# An antibody Fv against a Lactobacillus HTH cro/C1-type protein

The starting design is an antibody Fv set against an HTH cro/C1-type domain-containing protein from Lactobacillus. All structures and effects on binding described here come from computation, not experiment.

Target: MTVMTIGEALKETRKNLGLSQTEMAYPILTKSYYSKIERGIHEINASDLIKILEMHDVDISKFLVKCGLRIIELIKNIGESS

Starting design: VH: QVQLVQSGAEVKKPGSSVKVSCKASGGTSRVNVISWVRQAPGQGLEWMGWILIRGGITNYAQKFQGRVIITADESSNTAYMELNSLKSEDTAVYYCAKYVFKAGPNDDEPDKIEENIWGQGTMVTVSS VL: DIVLTQTPLSLPVSLGDQASISCRSSQSLVDSDGDIELHWYLQKPGQSPKLLIYKVSNRASGVPDRFSGSGSGTDFTLKISRVEAEDLGVYFCSQITKHPTETFGAGTKLELK

Co-folded model of the target and the binder:
């Protein structure tokens, strides 16, 4: 099993849903900013990631498994963003 | 052809609340977001917040946090903006607005703004 | 918070003149993504605002090519090559953050001498 970056996992998830980048992220993030997250140029904070995934009914735990991430790492990022 | 139609003018007393409606006709999409912007007489534009009609997700300007409540009724494609604890300084025309996007051919190309649509405005006058 | 400063606040012109309106941002807008969310609107008397230029230089649908936008970083300009009567009104710049929040400049009134 190959571990994906968060940006790669977001892109795969979006393509599987048949969504444009605007449909995936707007209005949580502008398309311009989101596009750079998929390309690995920008990091996404935990709050924005959770909102985008929930907006499209994506299972957050399953998403994190693709990235080799655990829920504890997401919780740490929420604390740092506040 | 998308249109935004707002409720009529209102006269309010200080301390009361106002609720303005904005009905979107035409076009439904996953990205149906209504923004609220106000303009005091002779003044500039001031963004208040937005709502994603599908699901009711909101974002408020910090200035209005705690006084503004933006809601939506998805079945009627209508957004509402409620402003509480009105003051004379809240006298303004309140607009709803939205963007209509057209996706670019590639992820690397920017989306075009196909349309930017504004409601006709709702005058809210706060006076004793 | 990002502050947009427009100059001049009032721009008297004669029809056929070239007009130039400045919008300066308190912070660099390029840093957010290299795709600058700086927009221009025209509000004619008694009307709602209307989008003219989005993302610095892209004309909205139906906007004549006498309107052009340019700039980067903190300094942005809207130009009208030959002012027509229908161009009179108040021009606003705006910027949109990544979580789209929006701020507006105070406006520039384009009016006849």

Numbering is sequential along each chain. The Fv gathers around the target's Tyr26–Thr30 loop, with heavy-chain Val33, Trp50 and Leu52 and light-chain Pro100 resting against Pro27. CDR-H3 runs along the neighbouring helices to the target's Arg14 and Lys15, while CDR-L1 meets its Ser32 and Lys36. Each mutant is built on the working design, the best one so far.

## CDR-H3 and the light-chain periphery

Heavy-chain p.Asp111Leu, set against the target, gives a large loss in predicted affinity. The aspartate hydrogen-bonds to the target's Thr22 and lies against its Lys31; with leucine, no reliable pose emerges. A hydrocarbon side chain cannot make that bond, which probably helps anchor the loop.

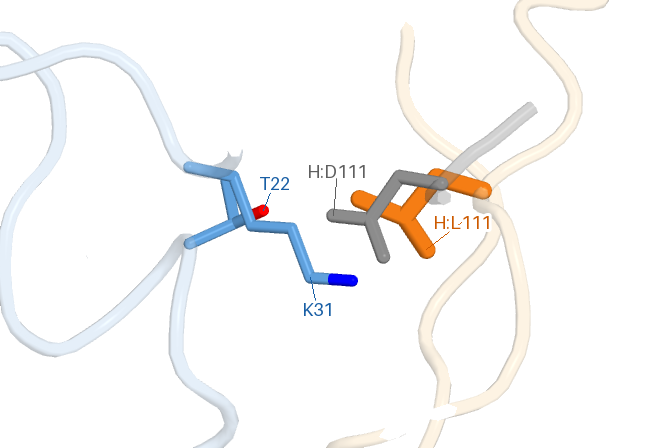
Heavy-chain p.Asp111Leu overlaid on the earlier pose near target Thr22 and Lys31, with the old side chain gray, the new one orange and target residues blue. In every panel, a dashed line is a polar contact in that particular model; the text follows the consensus of the predictions, so the two can differ.

Versus the working design, heavy-chain p.Asp108Glu with light-chain p.Thr97Asn is predicted to bind about equally well. Position 108 gives up a glancing contact with the target's Arg39, and 97 still only brushes its Thr30. Light-chain Asp31 and Asp33 pick up target Lys36 and Arg39 respectively, to no net benefit.

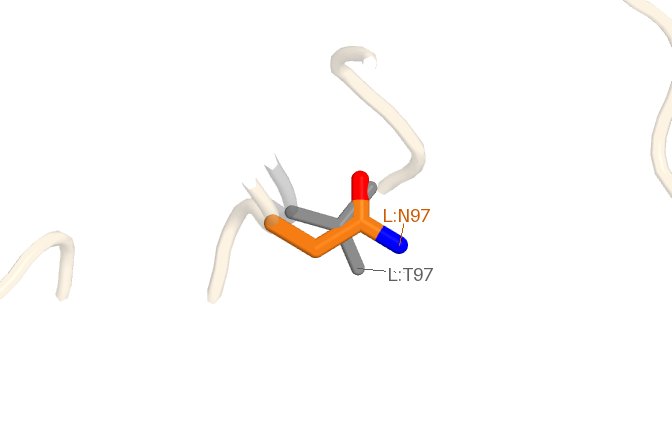
Light-chain p.Thr97Asn, with no target residue near enough to draw.

The computed verdict on light-chain p.Gly34Tyr is improved binding, and it joins the working design. Neither residue holds a steady contact, but light-chain His99 now packs against target Leu29, and Pro100 against target Thr30. The effect looks indirect, perhaps because replacing a flexible glycine settles the light-chain loops.

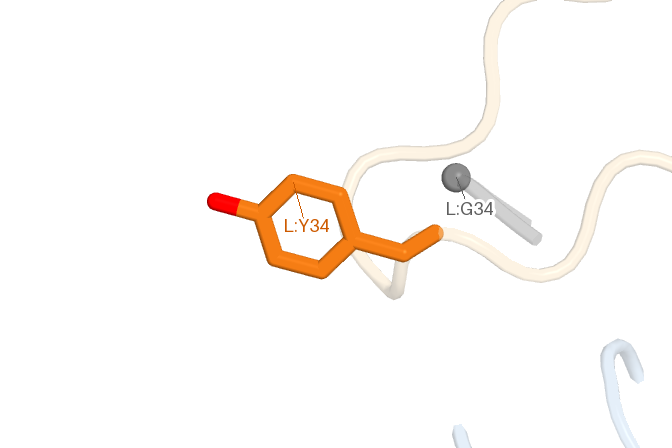
Light-chain p.Gly34Tyr, with the old binder overlaid on the new pose and no target residue near enough to draw.

## Around the target's Tyr26 and Pro27

Predicted affinity after heavy-chain p.Phe101Tyr with light-chain p.Asp33Tyr stands below that of the working design. Either ring at 101 packs against the target's Thr22 and Tyr26. Asp33, however, lies against target Lys36 and by now pairs with Arg39, whereas tyrosine only grazes Arg39. Losing an acid beside two bases is a plausible cause, though untested alone.

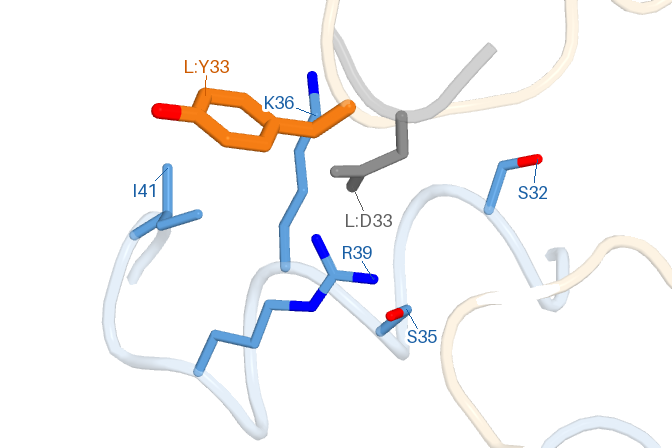
Light-chain p.Asp33Tyr among target Ser32, Ser35, Lys36, Arg39 and Ile41.

The mutant combining heavy-chain p.Phe101Met and p.Pro110Arg is modelled as far inferior. Methionine keeps the target's Tyr26 but loses Thr22. Arginine, like proline, hardly meets target Lys31, and heavy-chain Asp107 and Asp111 both lose hold of that lysine. Lost ring packing, a looser loop or an added positive charge could each contribute.

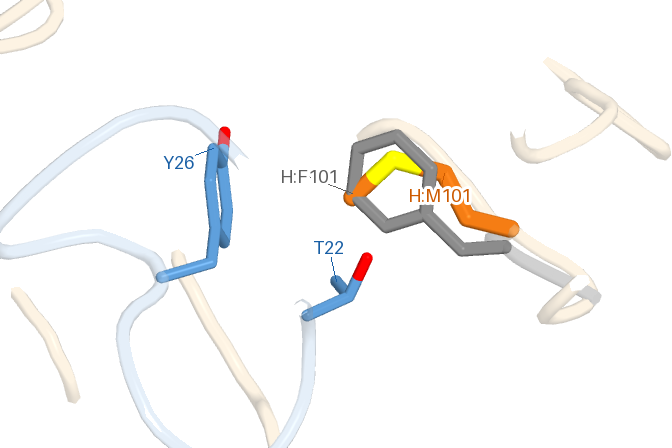
Heavy-chain p.Phe101Met beside target Thr22 and Tyr26.

With heavy-chain p.Leu52Thr, p.Tyr99His and p.Pro110Ala together, computed binding is weaker. Threonine retains the target's Pro27 but drops Met55, while 99 and 110 remain marginal. Hydrogen bonds from heavy-chain Arg30, Arg54 and Asp107 also go. A polar side chain may suit the greasy site at 52 poorly, but the three effects cannot be separated.

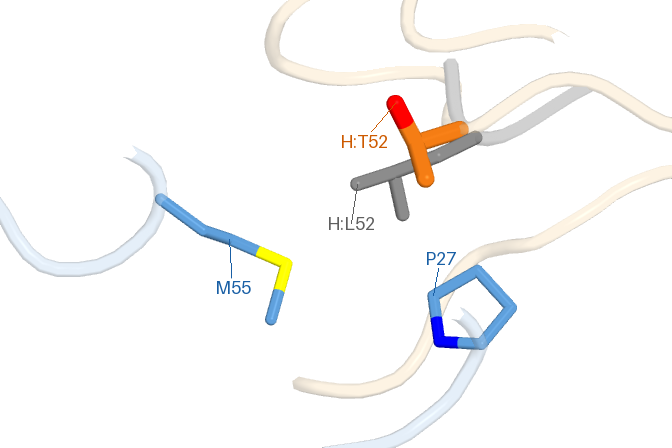
Heavy-chain p.Leu52Thr beside target Pro27 and Met55.

## The basic patch at the target's Arg14 and Lys15

Heavy-chain p.Arg54Trp and p.Asp107Pro with light-chain p.Asp33Asn bring a large loss in predicted affinity. Asp107 forms salt bridges with the target's Arg14 and Lys15, packs against Gln21 and bonds through its backbone to Lys31. Proline, lacking both charge and a backbone NH, only skims Arg14 and Gln21. Trp54 loses the bond to target Met55's backbone, and Asn33 holds no steady contact, so three polar attachments fail together.

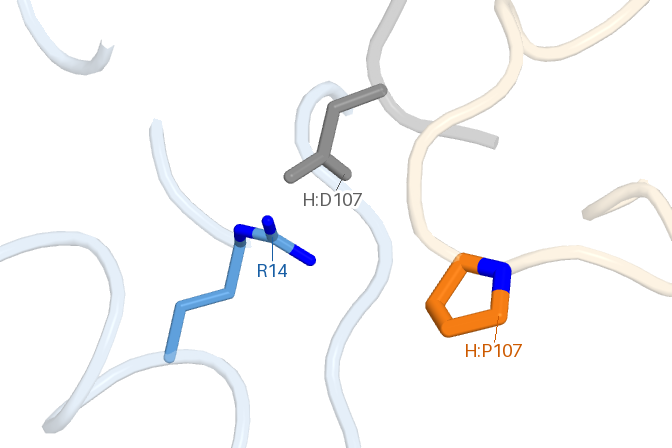
Heavy-chain p.Asp107Pro near target Arg14, with the old binder overlaid on the new pose.

Versus the working design, heavy-chain p.Asp107Glu and p.Asp111Leu with light-chain p.Asp31Asn are predicted to bind far worse. Asp31 had no steady contact to lose, and the mutant has no trustworthy pose to inspect. Leu111 did comparable damage alone, so this says little about its companions.

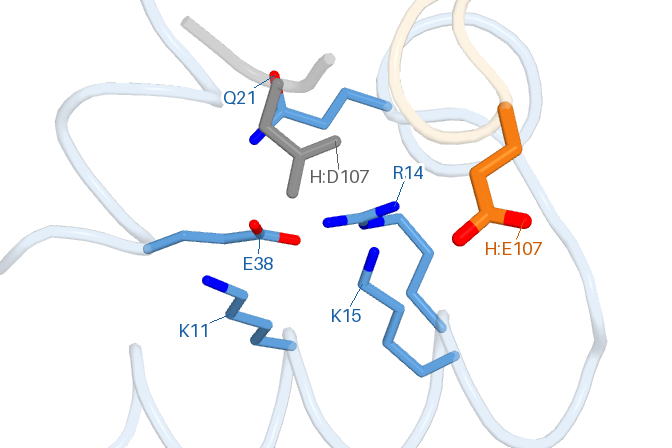
Heavy-chain p.Asp107Glu overlaid on the earlier pose, near target Lys11, Arg14, Lys15, Gln21 and Glu38.

The computed verdict on heavy-chain p.Asp107Glu with light-chain p.Ile96Thr is reduced binding. Glutamate keeps both salt bridges and adds the target's Lys11, but loses Gln21 and the Lys31 bond while staying near the like-charged Glu38. Position 96 loses a faint touch on target Thr30, and light-chain His99 leaves target Leu29. Aspartate's shorter reach may matter more than an extra ion pair.

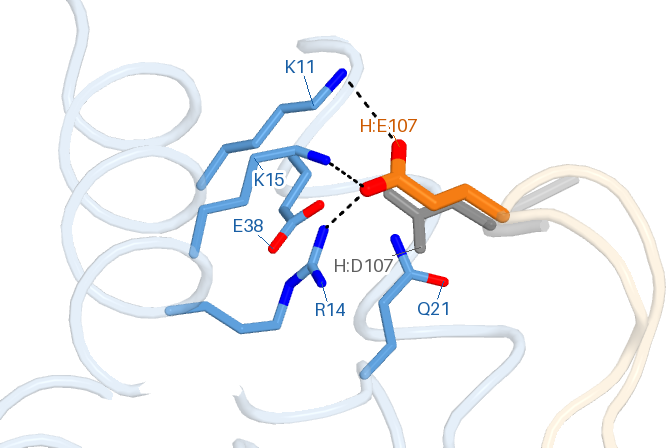
Heavy-chain p.Asp107Glu facing target Lys11, Arg14 and Lys15, with Gln21 and Glu38 nearby.

## CDR-L3 along the target's loop

Predicted affinity after light-chain p.Lys98Val and p.Pro100Gly stands about level with the working design's. Valine loses the hydrogen bond to target Tyr33 but keeps the packing there and the backbone bond to Thr30, which needs no particular side chain. Glycine gives up nearly all of proline's packing along the target loop. Light-chain Glu37 gains target Thr30 while other contacts fade, and the contacts do not explain why so little changes.

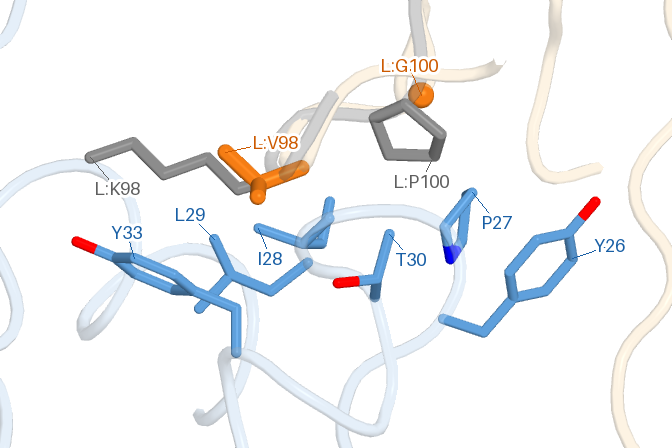
Light-chain p.Lys98Val and p.Pro100Gly along target Tyr26–Thr30 and Tyr33.

Light-chain p.Thr97Asp is practically indistinguishable from the working design in modelled binding. Either residue just brushes the target's Thr30, and some packing lost elsewhere has no evident cost. The position seems tolerant, and threonine stays.

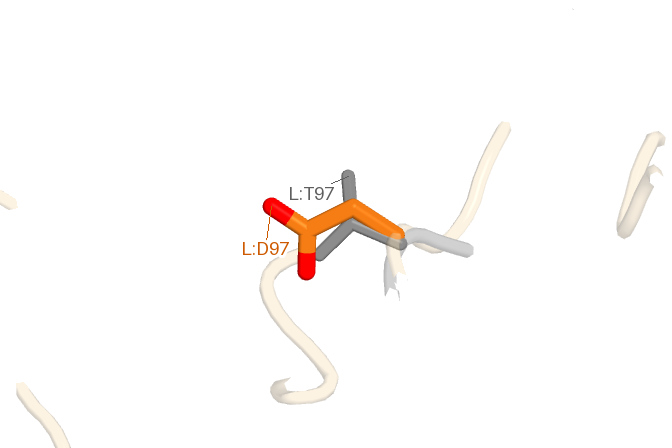
Light-chain p.Thr97Asp, with no target residue near enough to draw.

## The basic patch and its surroundings

For heavy-chain p.Asp107Val with light-chain p.Ser32Gly, computed binding is weaker. Valine keeps the target's Gln21 and makes a backbone bond to Ser35, but forfeits the salt bridges and the Lys31 bond. Gly32 loses only a slight touch on target Lys36. A new pairing of heavy-chain Asp108 with target Arg39 apparently cannot compensate.

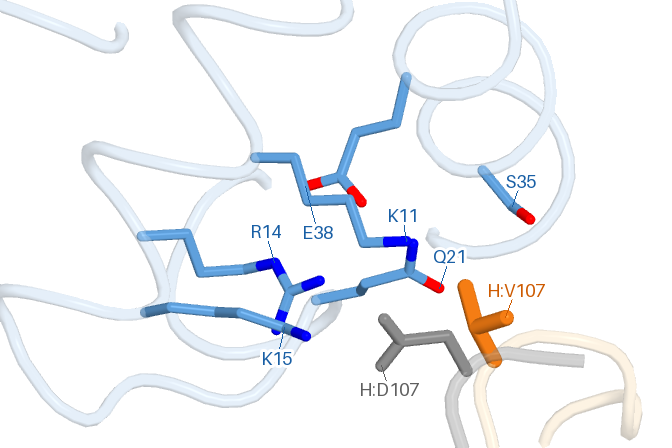
Heavy-chain p.Asp107Val near target Arg14, Lys15, Gln21 and Ser35.

Heavy-chain p.Val33Ala with p.Asp107Glu gives a large loss in predicted affinity. Glutamate again trades the target's Gln21 and Lys31 for Lys11, while alanine reaches Pro27 but no longer Tyr26. The drop exceeds that of Glu107 paired with light-chain Thr96, suggesting that valine's bulk matters.

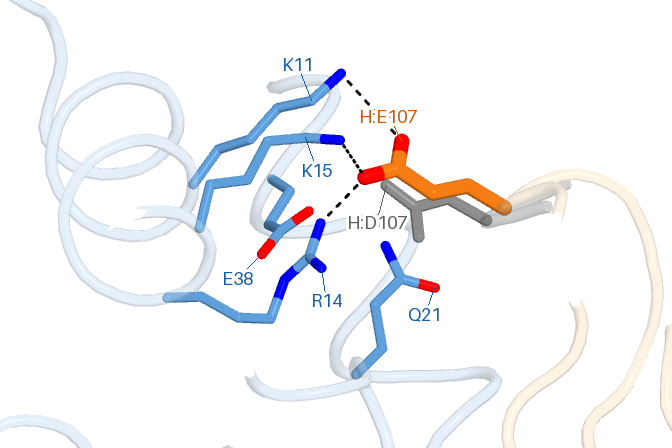
Heavy-chain p.Asp107Glu near target Lys11, Arg14, Lys15, Gln21 and Glu38.

## Both sides of the target's Tyr26–Thr30 loop

Versus the working design, heavy-chain p.Ala103Pro with light-chain p.Pro100Asn is predicted to bind better, and both are carried forward. Pro103 turns a glancing contact with target Ser20 into packing and may stiffen CDR-H3. Asn100 gives up target Leu29 and Thr30, keeps Tyr26 and Pro27, and hydrogen-bonds to Pro27's backbone. The gain belongs to the pair and comes despite losses elsewhere, including heavy-chain Asp107's bond to target Lys31.

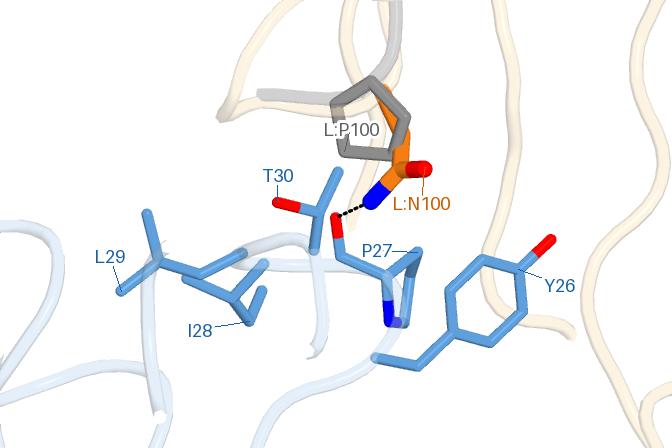
Light-chain p.Pro100Asn against target Tyr26–Thr30.

The computed verdict on heavy-chain p.Leu52Val is essentially unchanged binding, so leucine stays. Valine still packs against the target's Pro27 and Met55, and heavy-chain Ile57 gains target Lys51. Since similarly sized threonine lost Met55, hydrophobic character may count for more than length here.

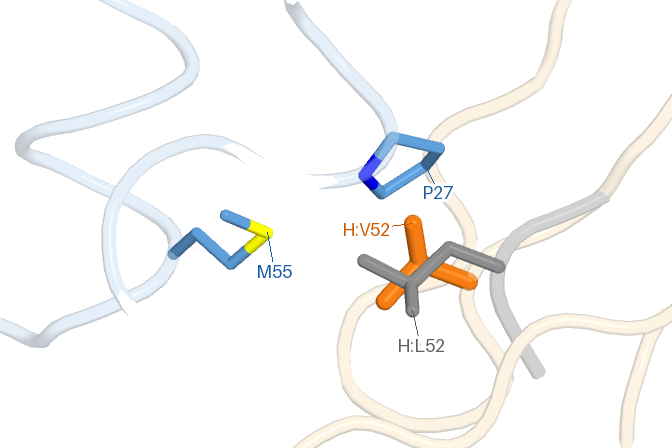
Heavy-chain p.Leu52Val beside target Pro27 and Met55.

Predicted affinity after heavy-chain p.Phe101Gly with light-chain p.Asn100Tyr stands below the working design's. Glycine abandons the target's Thr22 and Tyr26. Tyr100 spreads onto target Leu29 and Thr30 but loses the bond to Pro27's backbone. The broader packing seemingly cannot repay those losses.

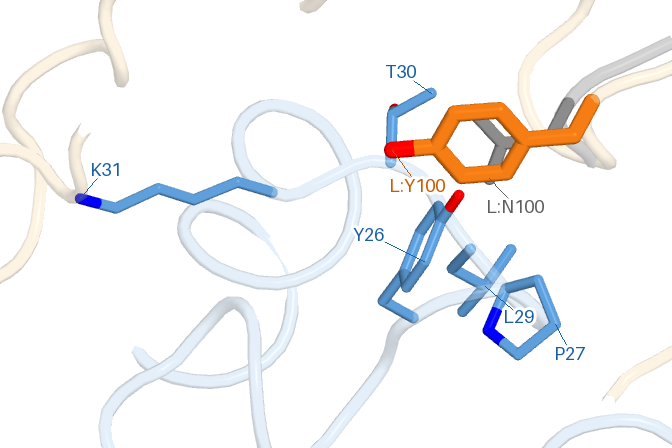
Light-chain p.Asn100Tyr against target Tyr26, Pro27, Leu29, Thr30 and Lys31.

The mutant combining heavy-chain p.Val31Ile with light-chain p.Glu37Tyr and p.Thr97Asp is modelled as superior, and all three are kept. Val31 has by now slipped off the target's Tyr26, and the longer isoleucine reaches it again. Where Glu37 merely brushed target Thr30, tyrosine packs against Thr30 and Ser32 and hydrogen-bonds to Ser32's backbone. Heavy-chain Asp107 also regains target Lys31. Asp97 remains peripheral and was neutral alone, so the other two are the likelier contributors.

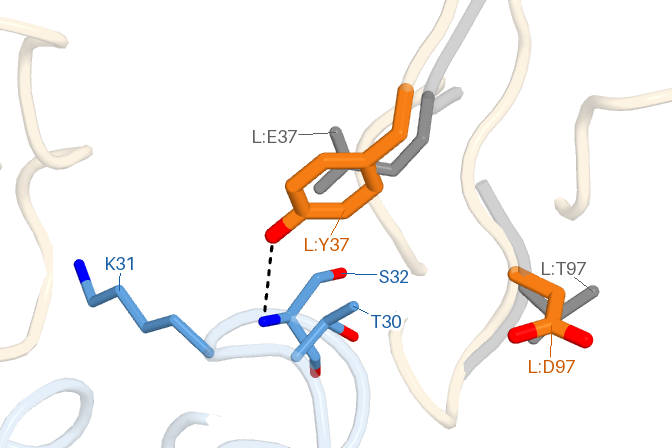
Light-chain p.Glu37Tyr and p.Thr97Asp near target Thr30, Lys31 and Ser32.

## What the target wants from a binder

The best design carries heavy-chain Ile31 and Pro103 and light-chain Tyr34, Tyr37, Asp97 and Asn100. It is predicted to bind far better than the start, with a confidently modelled interface.

Final design: VH: QVQLVQSGAEVKKPGSSVKVSCKASGGTSRINVISWVRQAPGQGLEWMGWILIRGGITNYAQKFQGRVIITADESSNTAYMELNSLKSEDTAVYYCAKYVFKPGPNDDEPDKIEENIWGQGTMVTVSS VL: DIVLTQTPLSLPVSLGDQASISCRSSQSLVDSDYDIYLHWYLQKPGQSPKLLIYKVSNRASGVPDRFSGSGSGTDFTLKISRVEAEDLGVYFCSQIDKHNTETFGAGTKLELK

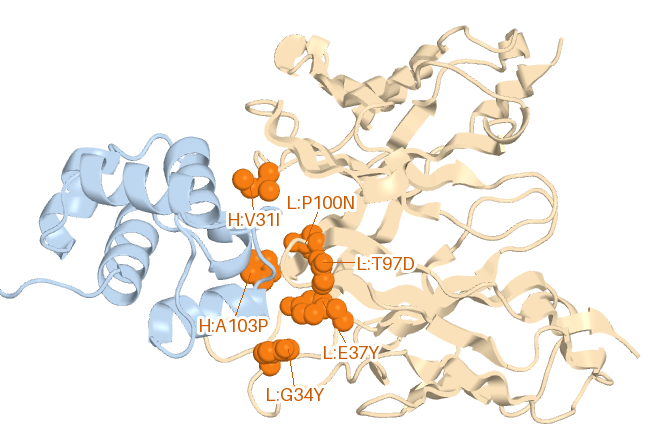
The final complex, with the target pale blue, the binder pale orange and side chains that differ from the start as orange spheres.

The predictions favor a hydrophobic cradle for the target's Tyr26 and Pro27: heavy-chain Ile31, Val33, Trp50 and Phe101, with leucine or valine at 52 reaching target Met55. They also favor short acids in CDR-H3, with Asp111 at the target's Thr22 and Asp107 at its Arg14 and Lys15. The case for Asp111 is direct; every replacement of Asp107 fared worse, but always alongside other mutations.

On the light chain, the favored arrangement has Asn100 and Tyr37 bonding to the target's backbone, Asp33 near its Lys36 and Arg39, and tyrosine at 34 in apparent indirect support. Position 97 is forgiving.

The predictions argue against leucine at heavy-chain 111 and, less directly, against lengthening or neutralizing heavy-chain Asp107, shrinking heavy-chain Val33 or Phe101, or removing the charge at light-chain 33.